Client: The target is a Tsi6 domain-containing protein from a Xanthomonadales bacterium: MCSWYIETRAEFFEVLDRAITQVQARCNAVPAQPMYRSILRQLQAMQAWTADGRTPLEAERDRIDIGLIAIREIDPQDDDDNADLHELLVQLGGYFEEWPDDETPIPEASETGSPGAD

The starting nanobody, numbered sequentially, is: QVQLVESGGGLVQAGGSLRLSCAASGRPDKILTTGWFRQAPGKERESVAAIITYDDRTHYADSVKGRFTISRDNSKNTVYLQMNSLKPEDTAVYYCAASFRPRGPSESYYKYWGQGTQVTVSS

Predicted complex (target, then binder):
């Protein structure tokens, strides 16, 4: 099966940031290719619609098809960079479509859990 | 919404073969993982096989490896389970299940389920 999955909300946002970085680089490298601009706009919309813990609306989730675009247009057998981007977009699209409950592990009930801050 | 309908179950003699089908409707293009599960009377439901429908990565339970094959036909929105060398221990209700996420074989990963189809293997 897949070698990795987005399991937690934090992982979703980490992968989203990575995907935005990679797609922005492709937009810069091939500015005539509208597909990358479309993917970038969708990724940025996902980021905006989930800001500050907001749950995206069903209508917003229906407007995102980056996973389907990746399946059709970004061949993972072309090279390793395509394989990475393909998987990022498919994982993001599926997670955003379902928007599951956050599965971040609950640490042991340590109220003395020292501030990991700093 | 997604609806899944299993078919192809029935009675077969040990050593025989059956091919199960899982036809998807509603939003079948959103399905990225399909799995087959089975439940024998009085037992917990268990994973049998799973497929990532866009690139054919698969998983099989140890008890069925080499005998069962999962495959897909995306033009028909259908996933198949070819079951060969059937044993009485394979007798169960077989369910297909689907997720919009690329997932592993664990039952908890699947949001959409079919009604099941009976497979009975006689000795």

Consultant: All structures and binding changes here come from computational prediction, not measurement.

Client: If the nanobody acquires T58P, which way does binding move?

Consultant: Probably nowhere, so the starting sequence remains our template. T58 in CDR2 only grazes target M1, and proline makes no lasting contact. Binder R57 loses its salt bridge to target E87, while binder K111 gains contact with target E98.

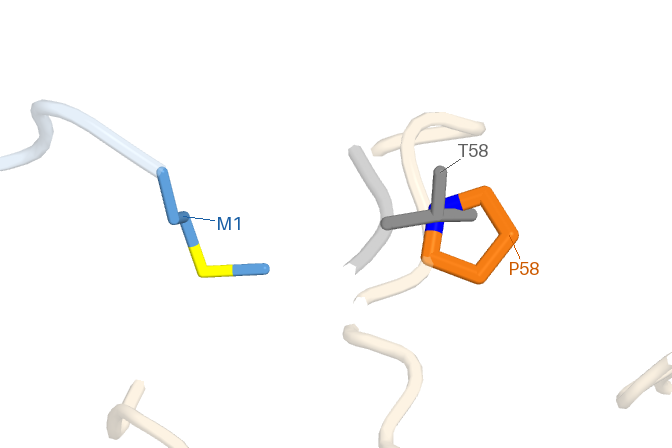
T58P beside target M1, with the old side chain gray, the new one orange and target residues blue. These views use one predicted model apiece and draw its polar contacts as dashes; some don't hold up in repeat predictions, and the text doesn't count them.

Client: Is F100R enhancing, neutral or detrimental for affinity?

Consultant: Detrimental, by prediction. F100 in CDR3 rests against target E97 and E98, with a backbone hydrogen bond to E98. Arginine might seem to suit those acids, but this variant has no reliable pose, suggesting the ring's packing matters.

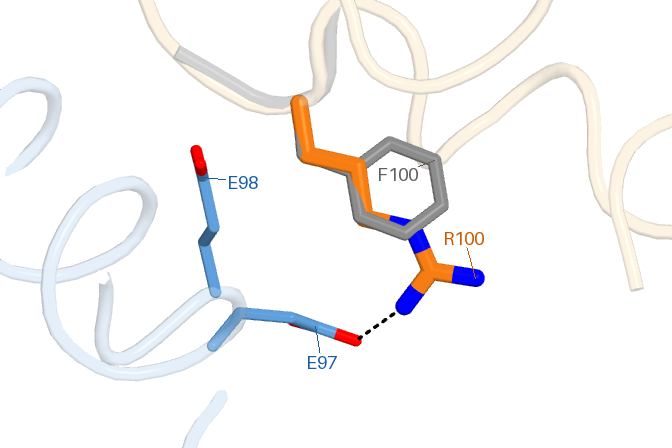
F100R with target E97 and E98.

Client: How does binding shift with Y54T?

Consultant: It likely weakens sharply. Y54 in CDR2 lies against target I71, H86 and V90, a largely hydrophobic helical patch. With threonine the complex cannot be placed confidently, perhaps because the short side chain leaves that patch uncovered.

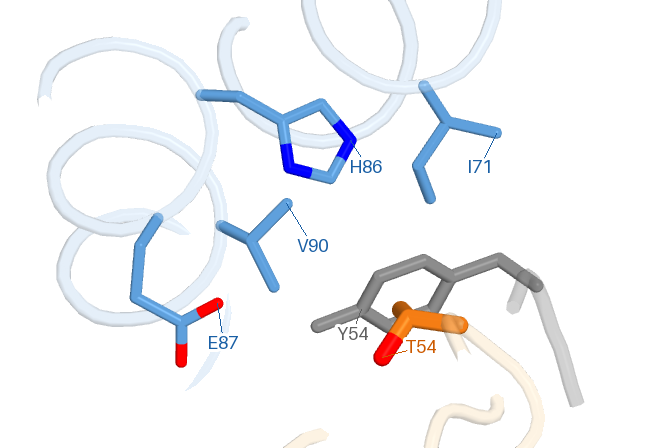
Y54T with target I71, H86, E87 and V90.

Client: Does H59R make a better or worse binder?

Consultant: A much worse one is predicted. H59 in CDR2 packs against target M1. No dependable pose emerges with arginine, whose long, charged side chain may fit poorly around methionine.

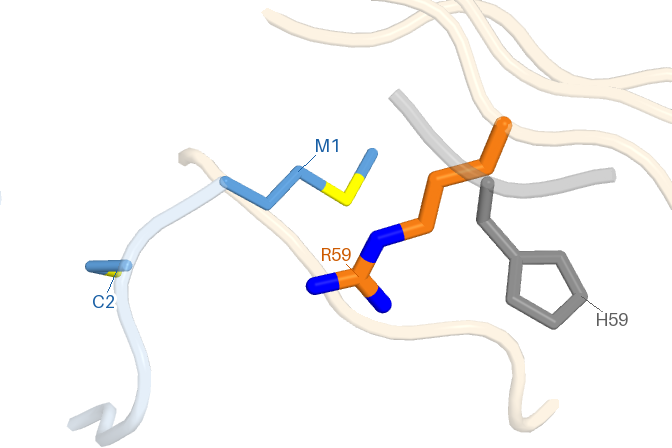
H59R beside target M1 and C2.

Client: Suppose the template takes I52L. Where does binding go?

Consultant: Far upward, most likely, and this becomes the template. In CDR2, isoleucine touches target M1 and C2, while leucine here touches just M1. The contacts don't explain the gain, though leucine's different branching may fit better.

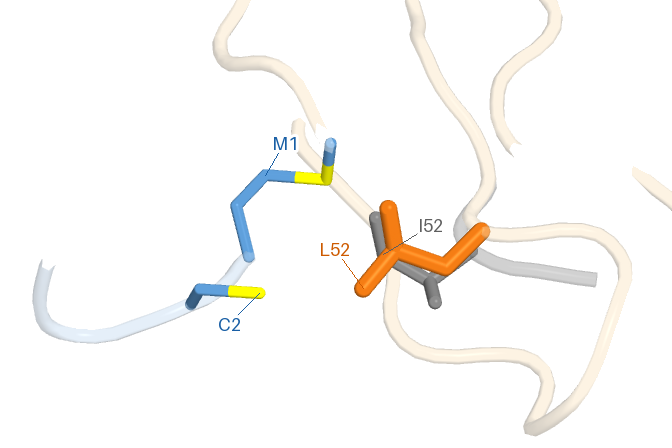
I52L beside target M1 and C2.

Client: How would you classify P102A/E107S?

Consultant: Strongly detrimental in the prediction. In CDR3, P102 nestles against target Y5, V90 and Q91, while E107 has no stable contact. The variant yields no trustworthy pose, and the two mutations' effects cannot be separated.

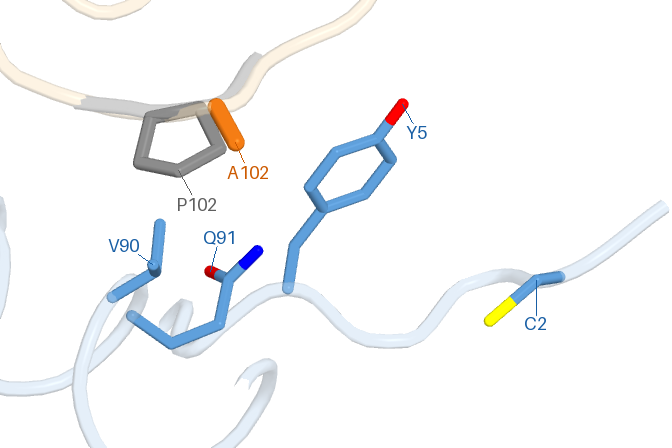
P102A with target C2, Y5, V90 and Q91.

Client: What happens to binding with P102A/R103V?

Consultant: It probably strengthens, and both mutations enter the template. A102 trades proline's packing for a backbone hydrogen bond to target Q91. V103 gives up arginine's backbone hydrogen bond to target Y5 and salt bridge to E7, only brushing M1 and Y5.

Meanwhile, binder Y109 now packs against target Y5 and hydrogen-bonds to E7, and binder K111 meets target E98. CDR3 may be resettling, though neither mutation can take sole credit. Alanine at 102 is evidently acceptable with this partner.

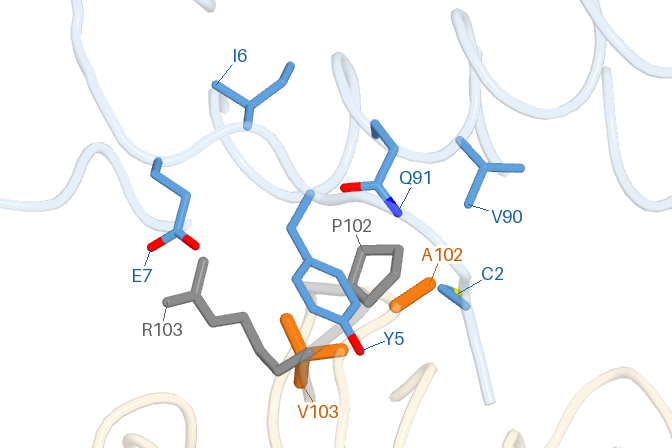
P102A/R103V with target C2, Y5, I6, E7, V90 and Q91.

Client: Is the binder better or worse with S99T?

Consultant: Better, by prediction, so the template adopts it. Both serine and threonine at this CDR3 position hydrogen-bond to target E98, and binder Y109 gains a hydrogen bond to target Y5. The added methyl may steady the loop while preserving the hydroxyl.

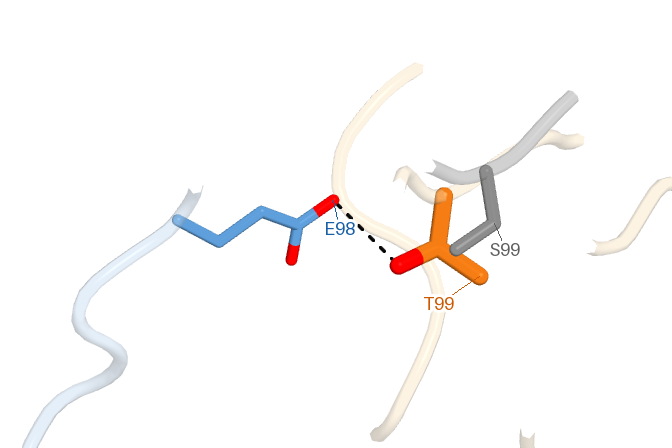
S99T beside target E98.

Client: If the template acquires L32I/K111E, which way does binding move?

Consultant: Steeply downward, most likely. L32 in CDR1 skims target I71 and V90, and isoleucine skims only I71. In CDR3, K111 lies against target E98, so glutamate puts two negative charges together. Binder Y109 also loses its hydrogen bond to target Y5. Repulsion is a plausible cause, but L32I may contribute.

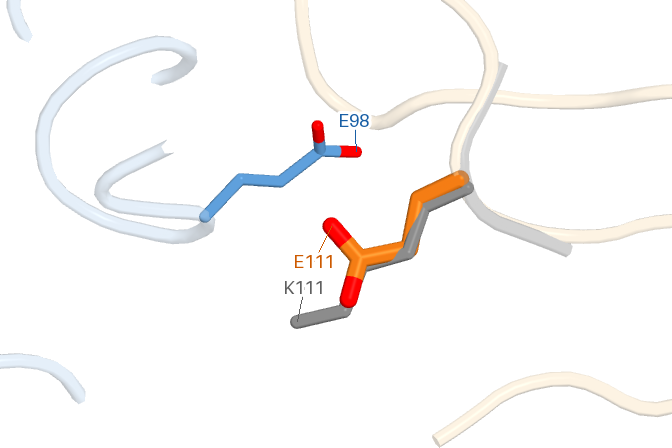
K111E beside target E98.

Client: Is L52F enhancing, neutral or detrimental?

Consultant: It is predicted to be highly detrimental. In the current template, L52 contacts both target M1 and C2. Phenylalanine does too, but binder R57 loses its packing on M1. The rigid ring may crowd its neighbors.

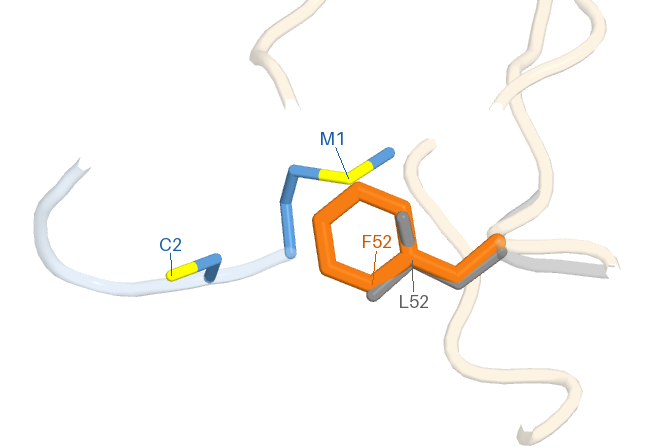
L52F beside target M1 and C2.

Client: And how does binding shift with L52R?

Consultant: It likely weakens. Arginine swaps leucine's packing for a hydrogen bond to target S3 and a salt bridge to E87. Binder R57 also bonds to S3, but loses E87, and both it and binder A50 come off target M1. The new polar contacts apparently cannot replace the packing around that methionine.

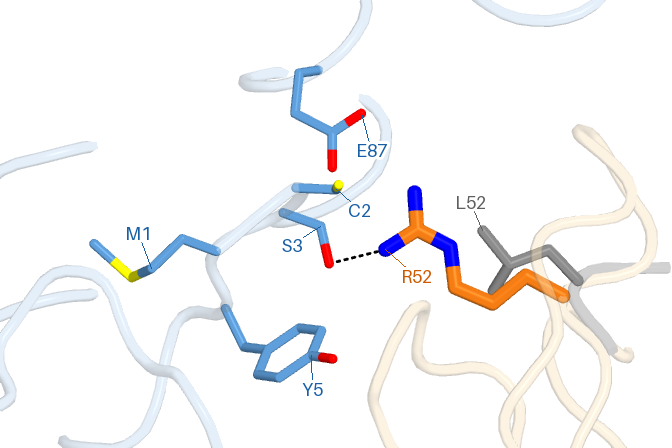
L52R with target M1, C2, S3, Y5 and E87.

Client: Does R57I give a better or worse binder?

Consultant: Far worse, the prediction says. R57 in CDR2 both packs against target M1 and pairs with E87. Isoleucine keeps the packing but cannot form the salt bridge, and binder Y109 loses its hydrogen bond to target Y5. Hydrophobic contact alone seems insufficient here.

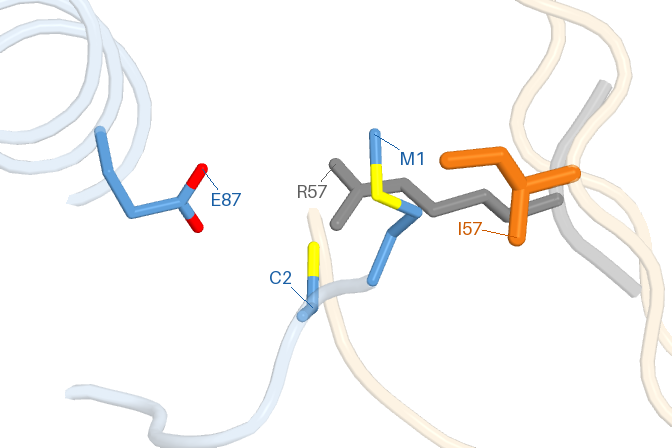
R57I with target M1, C2 and E87.

Client: Suppose we add R27S/D29Y. Where does binding go?

Consultant: It probably stays flat, so the template is unchanged. In CDR1, serine drops R27's salt bridges to target D62 and E97, while Y29 lightly touches target L68 where aspartate had no lasting contact. Binder K30 picks up a salt bridge to D62, which may compensate.

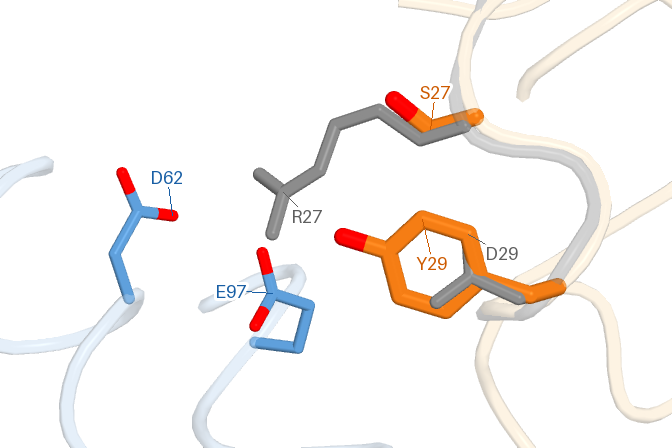
R27S/D29Y with target D62 and E97.

Client: How would you classify R57K?

Consultant: Detrimental, as modelled. Lysine keeps the charge, yet loses the salt bridge to target E87 and only grazes M1, although binder K30 gains a bridge to target D62. Arginine's reach and broad charged tip may let it serve both M1 and E87.

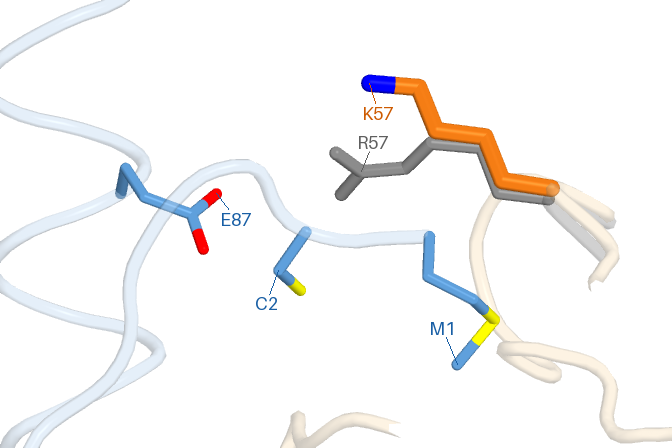
R57K with target M1, C2 and E87.

Client: What happens to binding with R101Y/P105L?

Consultant: It likely weakens greatly. R101 in CDR3 hydrogen-bonds to the backbone of target I6 and lies along G94, Y95 and E98, whereas P105 has no steady contact. The variant has no reliable pose. Losing arginine is the obvious suspect, but replacing proline could also reshape the loop.

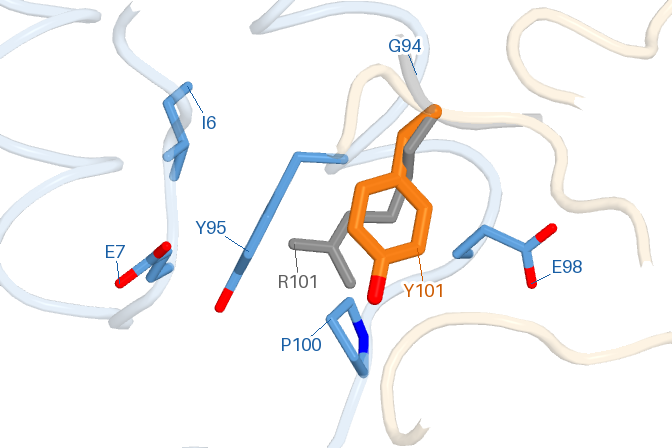
R101Y with target I6, E7, G94, Y95, E98 and P100.

Client: Is the binder better or worse with A102L?

Consultant: Much worse, by prediction. Leucine packs against target V90 and Q91, as proline once did, but loses alanine's backbone hydrogen bond to Q91. Binder L52 also loses target C2, and binder Y109 its hydrogen bond to target Y5. The larger side chain may push CDR3 out of place.

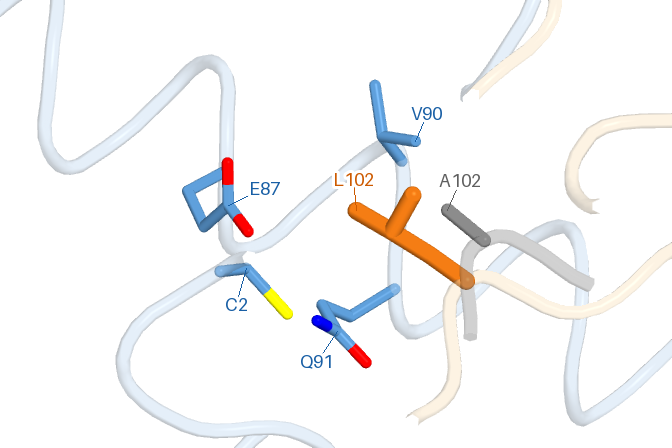
A102L with target C2, E87, V90 and Q91.

Client: If the template acquires R101S, which way does binding move?

Consultant: Far downward, most likely, and no credible pose remains. Serine is presumably too short to reach the target's I6 backbone or lie along G94, Y95 and E98. This single mutation shows how much the prediction depends on R101.

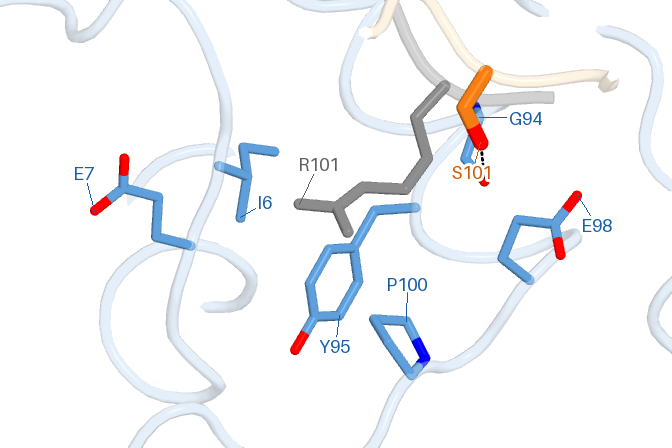
R101S with target I6, E7, G94, Y95, E98 and P100.

Client: Which design is best overall?

Consultant: The one carrying I52L/S99T/P102A/R103V, with a confidently modelled interface and far better predicted binding than the start: QVQLVESGGGLVQAGGSLRLSCAASGRPDKILTTGWFRQAPGKERESVAAILTYDDRTHYADSVKGRFTISRDNSKNTVYLQMNSLKPEDTAVYYCAATFRAVGPSESYYKYWGQGTQVTVSS

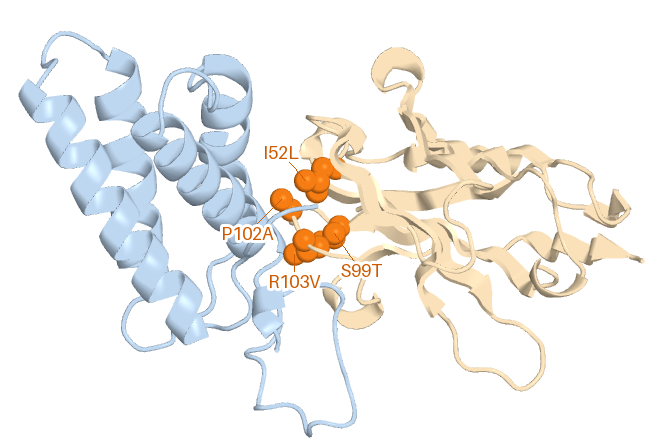
The final complex, with the target pale blue, the binder pale orange and the mutated side chains as orange spheres.

Client: What does this target want from a binder?

Consultant: In CDR2, the predictions favor close packing around target M1 and C2, with leucine at binder position 52, histidine at 59, and an arginine at 57 that also reaches target E87. Binder Y54 supplies a ring to cover target I71 and V90.

In CDR3, they favor threonine's hydroxyl at 99, phenylalanine at 100 and arginine at 101, all meeting target E98. Alanine at 102 and valine at 103 do well together, with binder Y109 engaging target Y5 and E7. The salt bridges from binder R27 look more dispensable.

They disfavor an aromatic ring at 52, leucine at 102, shortening 54 or 101, and probably an acid at 111. Although the target surface is rich in acids, arginine fares poorly at 52, 59 and 100, where packing seems to count for more than charge.